# Point mutations in a two-helix binder against a STAS/SEC14 domain-containing protein

The target is a bacterial STAS/SEC14 domain-containing protein; the sequence shown may be one domain of it.

Target sequence: MPITSHIDKAKDLTIFKVTGVLSFDIALPVVKAFYDGDPTMHVLWDLTDTTDVQFTSEEVLSIVRFKPRYEGKRDLGKTAFVAQKDVLFGLSRMFEIQSGIEEAPYPIMVFRSLYEAHQWLDES

Starting binder sequence: SYGEQLKDQIINLGRSLAEQPIPNDRTANILKLIRETIEDMSKYFSKDQLREMRDFFSDFYEKAKDPLVKQRAKDVVDLLEKLIAQ

Modelled complex:
Amino acid sequence: MPITSHIDKAKDLTIFKVTGVLSFDIALPVVKAFYDGDPTMHVLWDLTDTTDVQFTSEEVLSIVRFKPRYEGKRDLGKTAFVAQKDVLFGLSRMFEIQSGIEEAPYPIMVFRSLYEAHQWLDES
Amino acid sequence: SYGEQLKDQIINLGRSLAEQPIPNDRTANILKLIRETIEDMSKYFSKDQLREMRDFFSDFYEKAKDPLVKQRAKDVVDLLEKLIAQ
């Protein structure tokens, strides 16, 4: 319930909207369900109504390292994060950087606006 | 606190850079991004948190062998020392 999903089939895009607190215990089941199902090529995490992000460093690593288990499901699929609040933007940015270190097989980018994120997701 | 979360994540990023076999040009680019993130989030850090990060990246700097990586690590240390001095 703190995370709602919407699928835009025309764009092959799933939008996860987070209201309230985003934490490991809330995020992990959503990520698992997405990959265990029929995942879309692209994902947008909408944190514009998120009040806080609470992950330990070990929990961040667990999420980053969990995704390679589904290698091949979204090859080159884009993942966007949208956060307006400075601290949420910074935490999302660090997640993006950590994912790059672990050589995630898909691009991740962080934006301050939904408009910019959708522009990037729509690029070929 | 946000400062503590941010500091822990930044140090963990640095630790991951030291542990993974990452090309030097990518390591240098990531250190540049780390510096930018520290600067952007600077208002959230206490002096003690800045000193913890400074100590970590000073050690990273001393151990770095590639000239570009070493310069980028020094840029992180220089920013942190500037913020501590404020």

All structures, and all verdicts on whether a mutation strengthened, weakened or preserved binding, were computed, not measured.

## 1. T37F

This mutation replaced a small, partly polar residue on the binder's helix 2 with a large aromatic one. Predicted binding was stronger, and T37F was carried forward as the best design so far. Thr37 had touched only the target's Met94, whereas Phe37 also reached the target's Arg93 and Ile97 on the same helix. Elsewhere, binder Arg26 and Lys43 lost salt bridges to the target's Glu103 and Asp86, while binder Tyr2 gained a hydrogen bond to the backbone of target Thr51. The larger nonpolar side chain probably covered more of the target's greasy surface, outweighing the lost charge pairs.

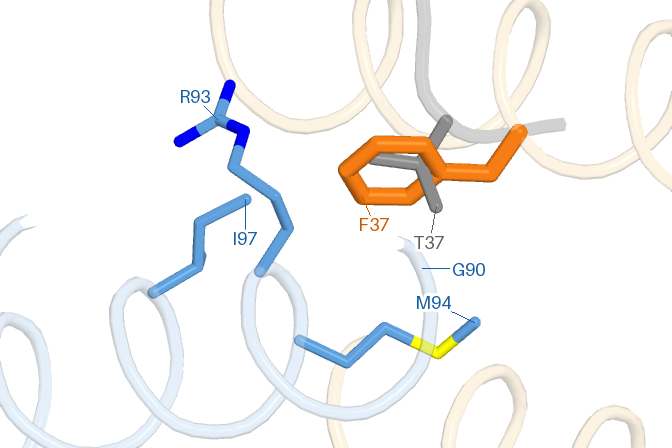
T37F in close-up, with the old side chain in gray, the new one in orange and the target's Gly90, Arg93, Met94 and Ile97 in blue. Here and below, any dashes link polar atoms that lie close in one sampled model; the description keeps to bonds found in a majority of the models.

## 2. Q9I

Here a polar glutamine on the binder's helix 1 became a branched, nonpolar isoleucine. Predicted binding was much weaker, so the design was dropped. Gln9 had lain against the target's Ser57, Val60 and Met94; Ile9 kept Ser57 and Met94 but lost Val60. Isoleucine's side chain cannot form hydrogen bonds, which may matter beside polar Ser57, but the modest change in contacts does not account for so large a drop.

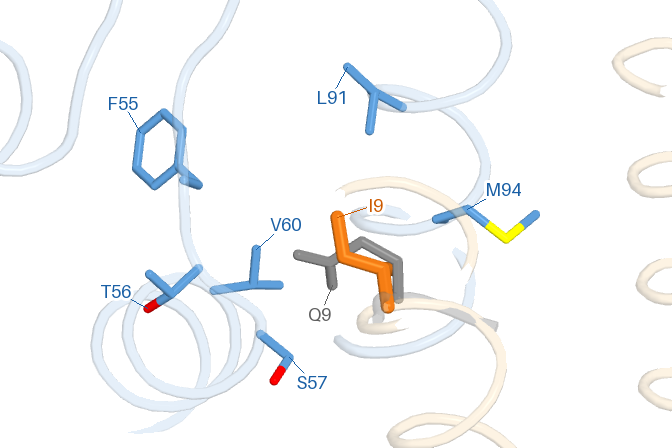
Q9I in close-up, with the target's Phe55, Thr56, Ser57, Val60, Leu91 and Met94.

## 3. L6F

On helix 1 of the binder, leucine gave way to the bulkier, aromatic phenylalanine. The result was weaker predicted binding, and the previous best was kept. Phe6 touched the same target residues as Leu6 had, Val87 and Leu91. The losses came from its neighbors: binder Tyr2 gave up its hydrogen bond to the backbone of target Thr51 and its contact with Asp52, and binder Gln5 gave up a hydrogen bond to the backbone of Val53. A regained salt bridge between binder Arg26 and target Glu103 did not compensate. The ring may simply have been too large to fit without disturbing nearby residues.

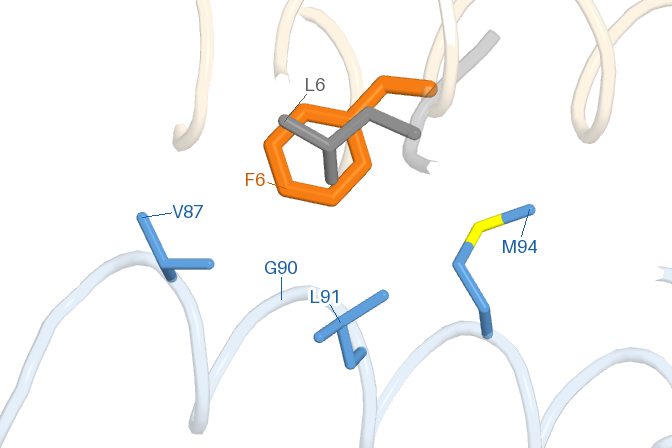
L6F in close-up, with the target's Val87, Gly90, Leu91 and Met94.

## 4. L6W and Y44I

Two mutations were made together: tryptophan for leucine on the binder's helix 1, and isoleucine for tyrosine on helix 2. Predicted binding became much weaker, and neither mutation was retained. The whole binder shifted on the target. Trp6 traded the target's Val87 for Gly90 and Met94 while keeping Leu91, and Ile44 held no lasting contact where Tyr44 had met Val87. Tryptophan's bulk and the loss of tyrosine's ring may both have contributed, but the pair cannot be separated.

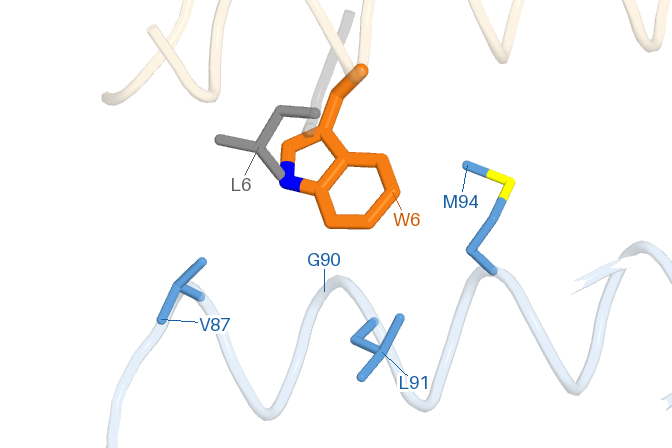
L6W in close-up, with the target's Val87, Gly90, Leu91 and Met94.

## 5. Q20M and L33I

This design combined methionine for glutamine in the binder's loop with isoleucine for leucine on helix 2. Predicted binding was about the same, and the best design so far stayed in place. Met20 kept the target's Ile101 and added Glu102. Ile33 made only slight contact with the target's Arg93 and Ile97, whereas Leu33 had rested firmly on Ile97. The small gain and small loss may have offset each other.

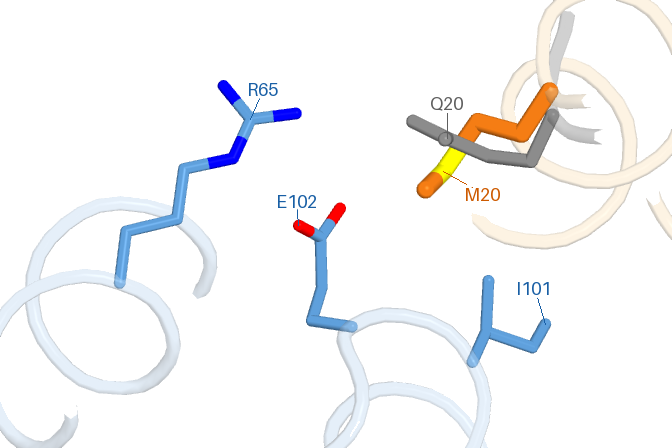
Q20M in close-up, with the target's Arg65, Ile101 and Glu102.

## 6. I10L

Isoleucine on the binder's helix 1 was exchanged for leucine, its isomer of equal size. Predicted binding was weaker, and the mutation was not kept. Both side chains sat against the target's Met94. Binder Met41 lost its contact with target Val87, but the same loss had accompanied the unchanged result in the preceding design, so the contacts leave this outcome unexplained.

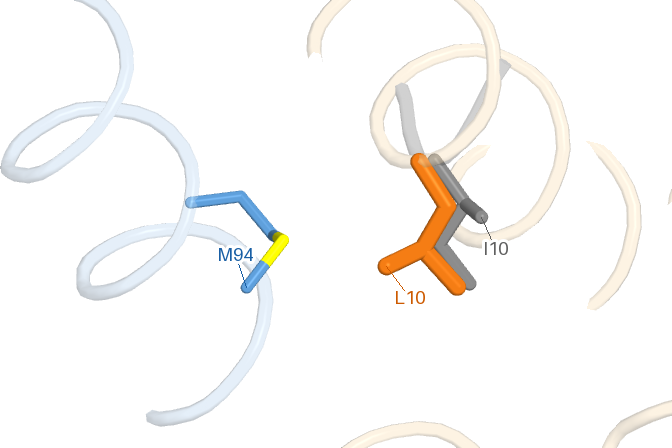
I10L in close-up, with the target's Met94.

## 7. Q9R

Position 9 on the binder's helix 1 was changed again, this time from neutral glutamine to long, positively charged arginine. This too gave much weaker predicted binding, and Gln9 remained. Arg9 formed a hydrogen bond to the backbone of target Phe55 and touched Leu91 and Met94, but it left Ser57 and Val60. Binder Gln5 lost a hydrogen bond to the backbone of Phe55, and Tyr2 lost its contact with Asp52. One likely cost was placing a charge among nonpolar target side chains.

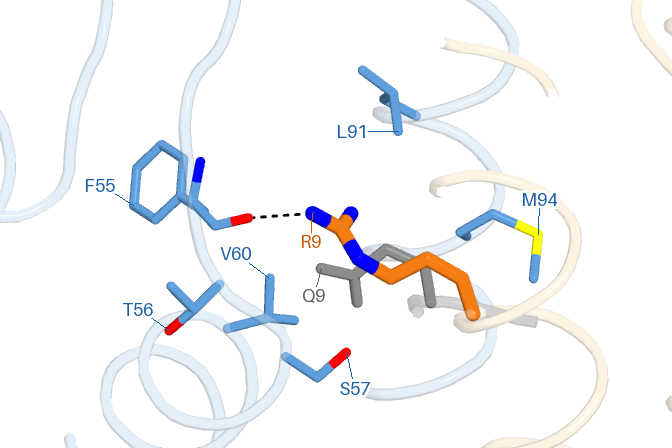
Q9R in close-up, with the target's Phe55, Thr56, Ser57, Val60, Leu91 and Met94.

## 8. S16I

A small, polar serine on the binder's helix 1 became a larger, nonpolar isoleucine. Predicted binding was much weaker, to the point that the model could not place the new side chain reliably, and the design was set aside. Ser16 had hydrogen-bonded to the target's Gln98 and rested on Ile101. Isoleucine is bulkier and cannot make that hydrogen bond, and either difference could be responsible.

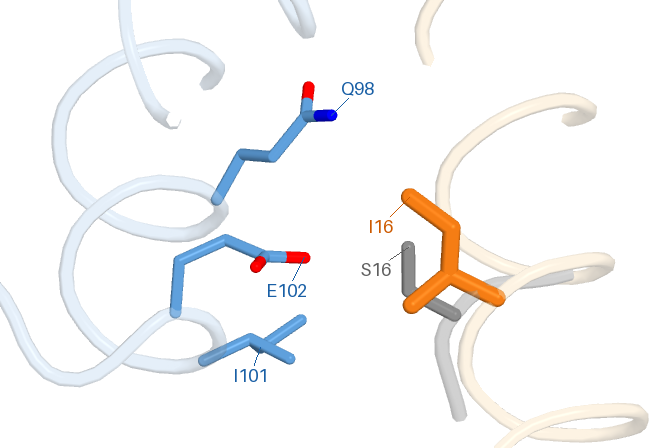
S16I in close-up, with the target's Gln98, Ile101 and Glu102.

## 9. Q9L

Leucine, nonpolar and close to glutamine in size, was placed at position 9 of the binder. Predicted binding was again much weaker, and the best design so far did not change. Leu9 touched the same target residues as Gln9: Ser57, Val60 and Met94. The only other recorded loss was binder Met41's contact with Val87. Loss of the polar amide is a possible cause, but the contacts do not show why the effect was so large.

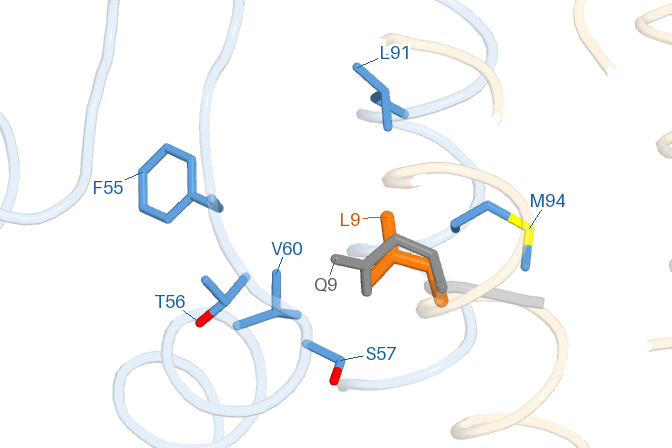
Q9L in close-up, with the target's Phe55, Thr56, Ser57, Val60, Leu91 and Met94.

## 10. S16T

Threonine, which keeps serine's hydroxyl and adds a methyl group, was tried at position 16 of the binder. It gave weaker predicted binding, and Ser16 was retained. Thr16 preserved both the hydrogen bond to target Gln98 and the contact with Ile101. Around it, however, binder Ile10 lost Met94 and binder Gln20 lost Ile101. With the polar group intact, the added bulk is the likelier problem.

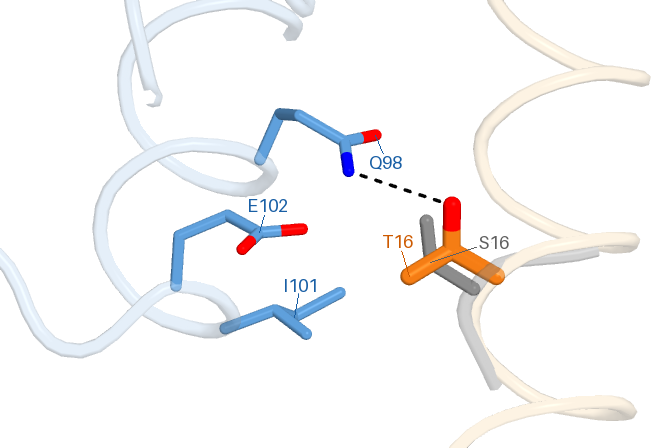
S16T in close-up, with the target's Gln98, Ile101 and Glu102.

## 11. L33Y and F37V

Two positions on the binder's helix 2 changed together: leucine to tyrosine at 33, and phenylalanine to the much smaller valine at 37. Predicted binding was much weaker, and both originals stayed. Tyr33 kept the target's Ile97 and added Arg93, but Val37 held only Met94, losing Arg93 and Ile97. Binder Gln9 also came away from Ser57 and Val60. Valine's smaller nonpolar surface may have contributed, though the pairing leaves each mutation's share unknown.

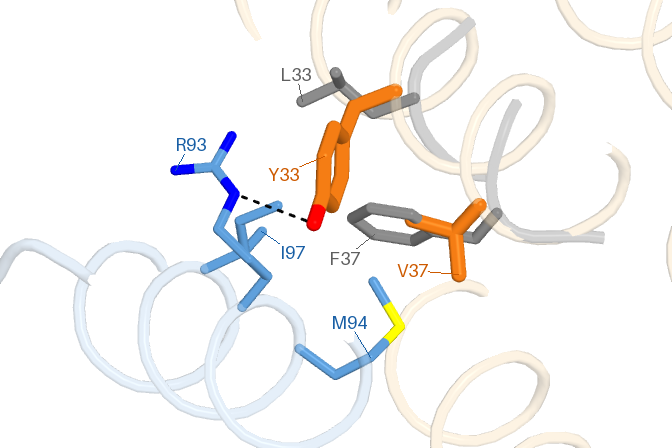
L33Y and F37V in close-up, with the target's Arg93, Met94 and Ile97.

## 12. L33E

At position 33 of the binder, nonpolar leucine was replaced by negatively charged glutamate. Predicted binding was stronger, and L33E joined T37F in the best design so far. Glu33 kept the contact with target Ile97 and formed a salt bridge with Arg93. Binder Gln9 also gained a hydrogen bond to the backbone of Phe55, while Met41 lost Val87. Pairing opposite charges at Arg93 is the probable source of the gain.

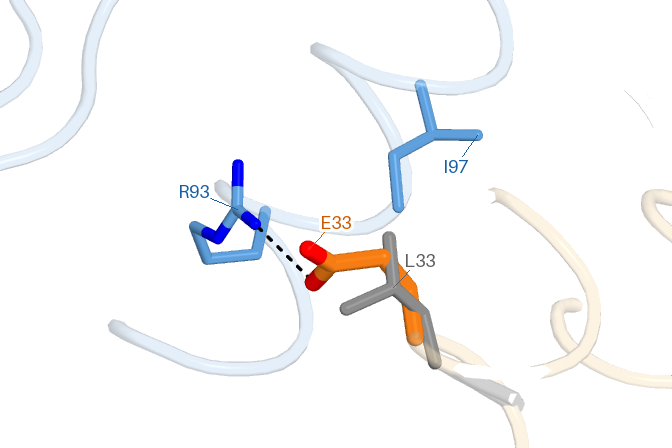
L33E in close-up, with the target's Arg93 and Ile97.

## 13. L17H and F37R

This design put histidine in place of leucine on the binder's helix 1 and arginine in place of phenylalanine on helix 2. Predicted binding was much weaker, with neither new side chain placed reliably, and the design was discarded. Leu17 had rested on the target's Ile101, and Phe37 on Met94. Both mutations put polar groups where nonpolar ones had met nonpolar partners, a likely penalty, although their effects cannot be told apart.

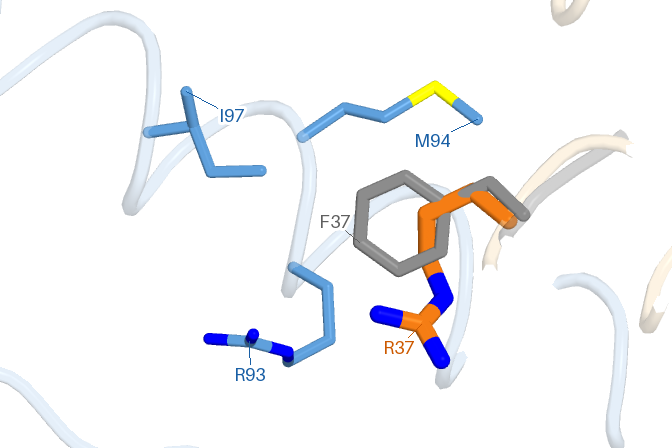
F37R in close-up, with the target's Arg93, Met94 and Ile97.

## 14. Q5M and Q9L

Two glutamines on the binder's helix 1 were made nonpolar, one as methionine and the other as leucine. Predicted binding was essentially unchanged, so the best design so far stood. Met5 rested on the target's Val53 and Phe55, replacing Gln5's hydrogen bonds to their backbones. Leu9 lost a hydrogen bond to the backbone of Phe55 but gained Val60. The new nonpolar contacts may have offset the lost polar ones. Q9L had done far worse alone, before L33E was present; whether Met5 or Glu33 made the difference is unresolved.

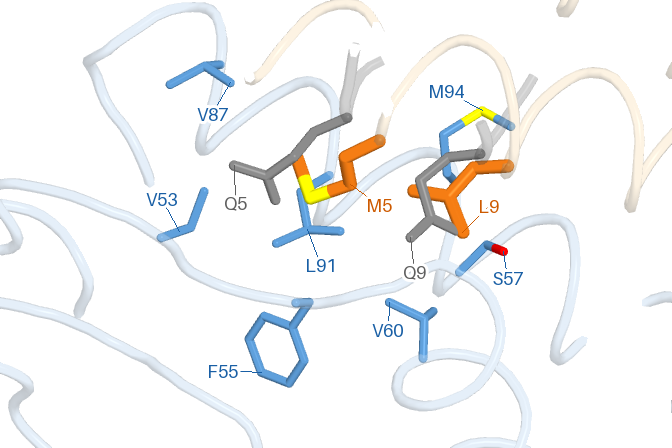
Q5M and Q9L in close-up, with the target's Val53, Phe55, Ser57, Val60, Val87, Leu91 and Met94.

## 15. N12S and F37I

Serine replaced the larger asparagine on the binder's helix 1, and isoleucine replaced phenylalanine on helix 2. Predicted binding was stronger, and both mutations were carried forward in the new best design so far. Ser12 kept the hydrogen bond to target Gln98 but gave up Ser57 and Leu61. Ile37 remained on Met94, and binder Gln5 gained Leu91. These contacts do not clearly explain the improvement, nor can it be assigned to either mutation.

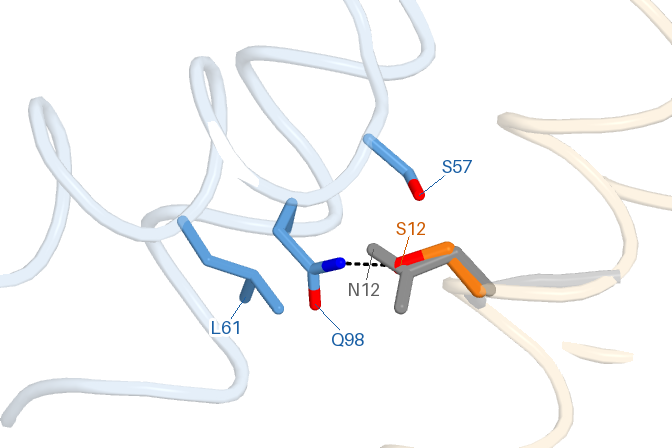
N12S in close-up, with the target's Ser57, Leu61 and Gln98.

## 16. Q20E

In the binder's loop, neutral glutamine became negatively charged glutamate. Predicted binding held about level, and Gln20 was kept. Glu20 still touched the target's Ile101 but sat close to Glu102, which carries the same charge. Binder Ser12 lost its hydrogen bond to Gln98. Any repulsion from Glu102 was apparently too mild to matter much here.

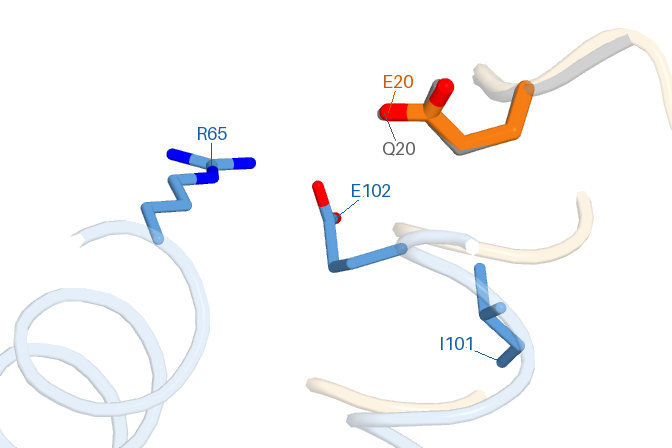
Q20E in close-up, with the target's Arg65, Ile101 and Glu102.

## 17. L6M

Leucine at position 6 of the binder's helix 1 was replaced by methionine, which is also nonpolar but more flexible. There was little change in predicted binding, and Leu6 stayed. Met6 kept the target's Leu91 and exchanged Val87 for Met94. Binder Tyr2 lost its hydrogen bond to the backbone of Thr51, and Asp8 lost its hydrogen bonds to Ser57. Similar size and polarity probably let methionine stand in for leucine.

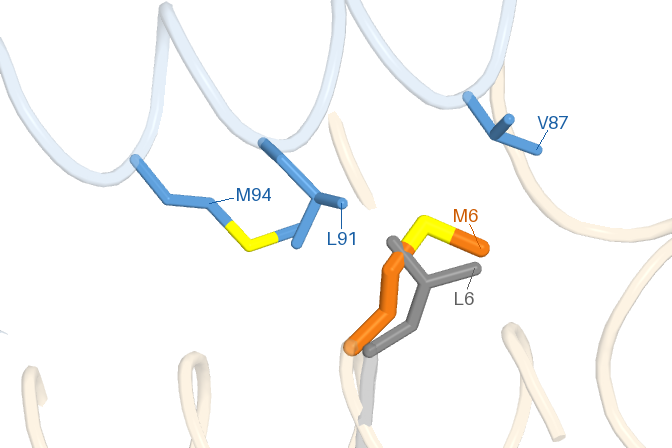
L6M in close-up, with the target's Val87, Leu91 and Met94.

## The final design

The best design overall carried N12S, L33E and T37I relative to the start, and its predicted binding was much stronger than the starting design's.

Final binder sequence: SYGEQLKDQIISLGRSLAEQPIPNDRTANILKEIREIIEDMSKYFSKDQLREMRDFFSDFYEKAKDPLVKQRAKDVVDLLEKLIAQ

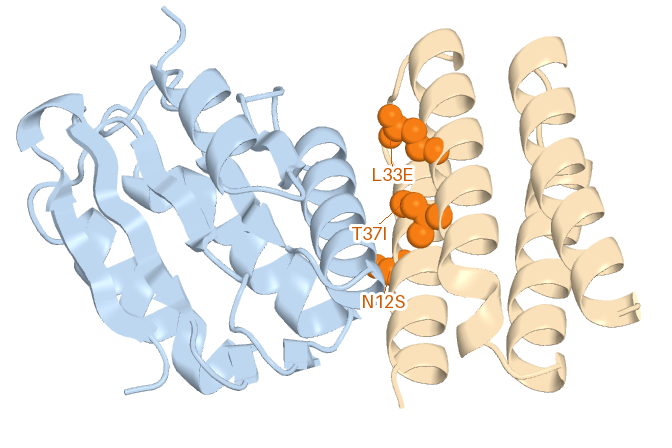
The whole final complex, with the target in pale blue, the binder in pale orange and the side chains that differ from the start as orange spheres.

## What this target wants from a binder

The predictions favor a nonpolar binder face against the target's helix from Val87 to Ile101, edged with well-placed polar groups. Position 37, over Met94, favors a substantial nonpolar side chain: phenylalanine improved on threonine, and isoleucine did well alongside N12S. Valine and arginine appeared only in pairs that fared badly. Position 6 suits leucine or methionine; phenylalanine was worse, and tryptophan failed in a pair. Position 10 favored isoleucine over leucine. Leucine at 17 is best left nonpolar, though its only replacement was tested in a pair.

Polar positions need more specific choices. Glutamate at 33 can pair with Arg93 while still touching Ile97. Position 16 calls for serine, small and able to hydrogen-bond to Gln98; even threonine was worse. Glutamine at 9 was the safest choice, since isoleucine, arginine and leucine each failed alone, though leucine was tolerated with Met5 after L33E. Serine at 12 worked together with Ile37, but its own contribution is unknown. Position 20, beside Ile101, appears tolerant.

Tyr2, Asp8 and Lys43 also make polar contacts in the final model, with Asp52, Ser57 and Asp86 among their partners, but they were never varied, so their importance is only suggested. The main things to avoid are extra bulk at 6 and 16, a positive charge at 9, and, more tentatively, polar replacements at 17 and 37.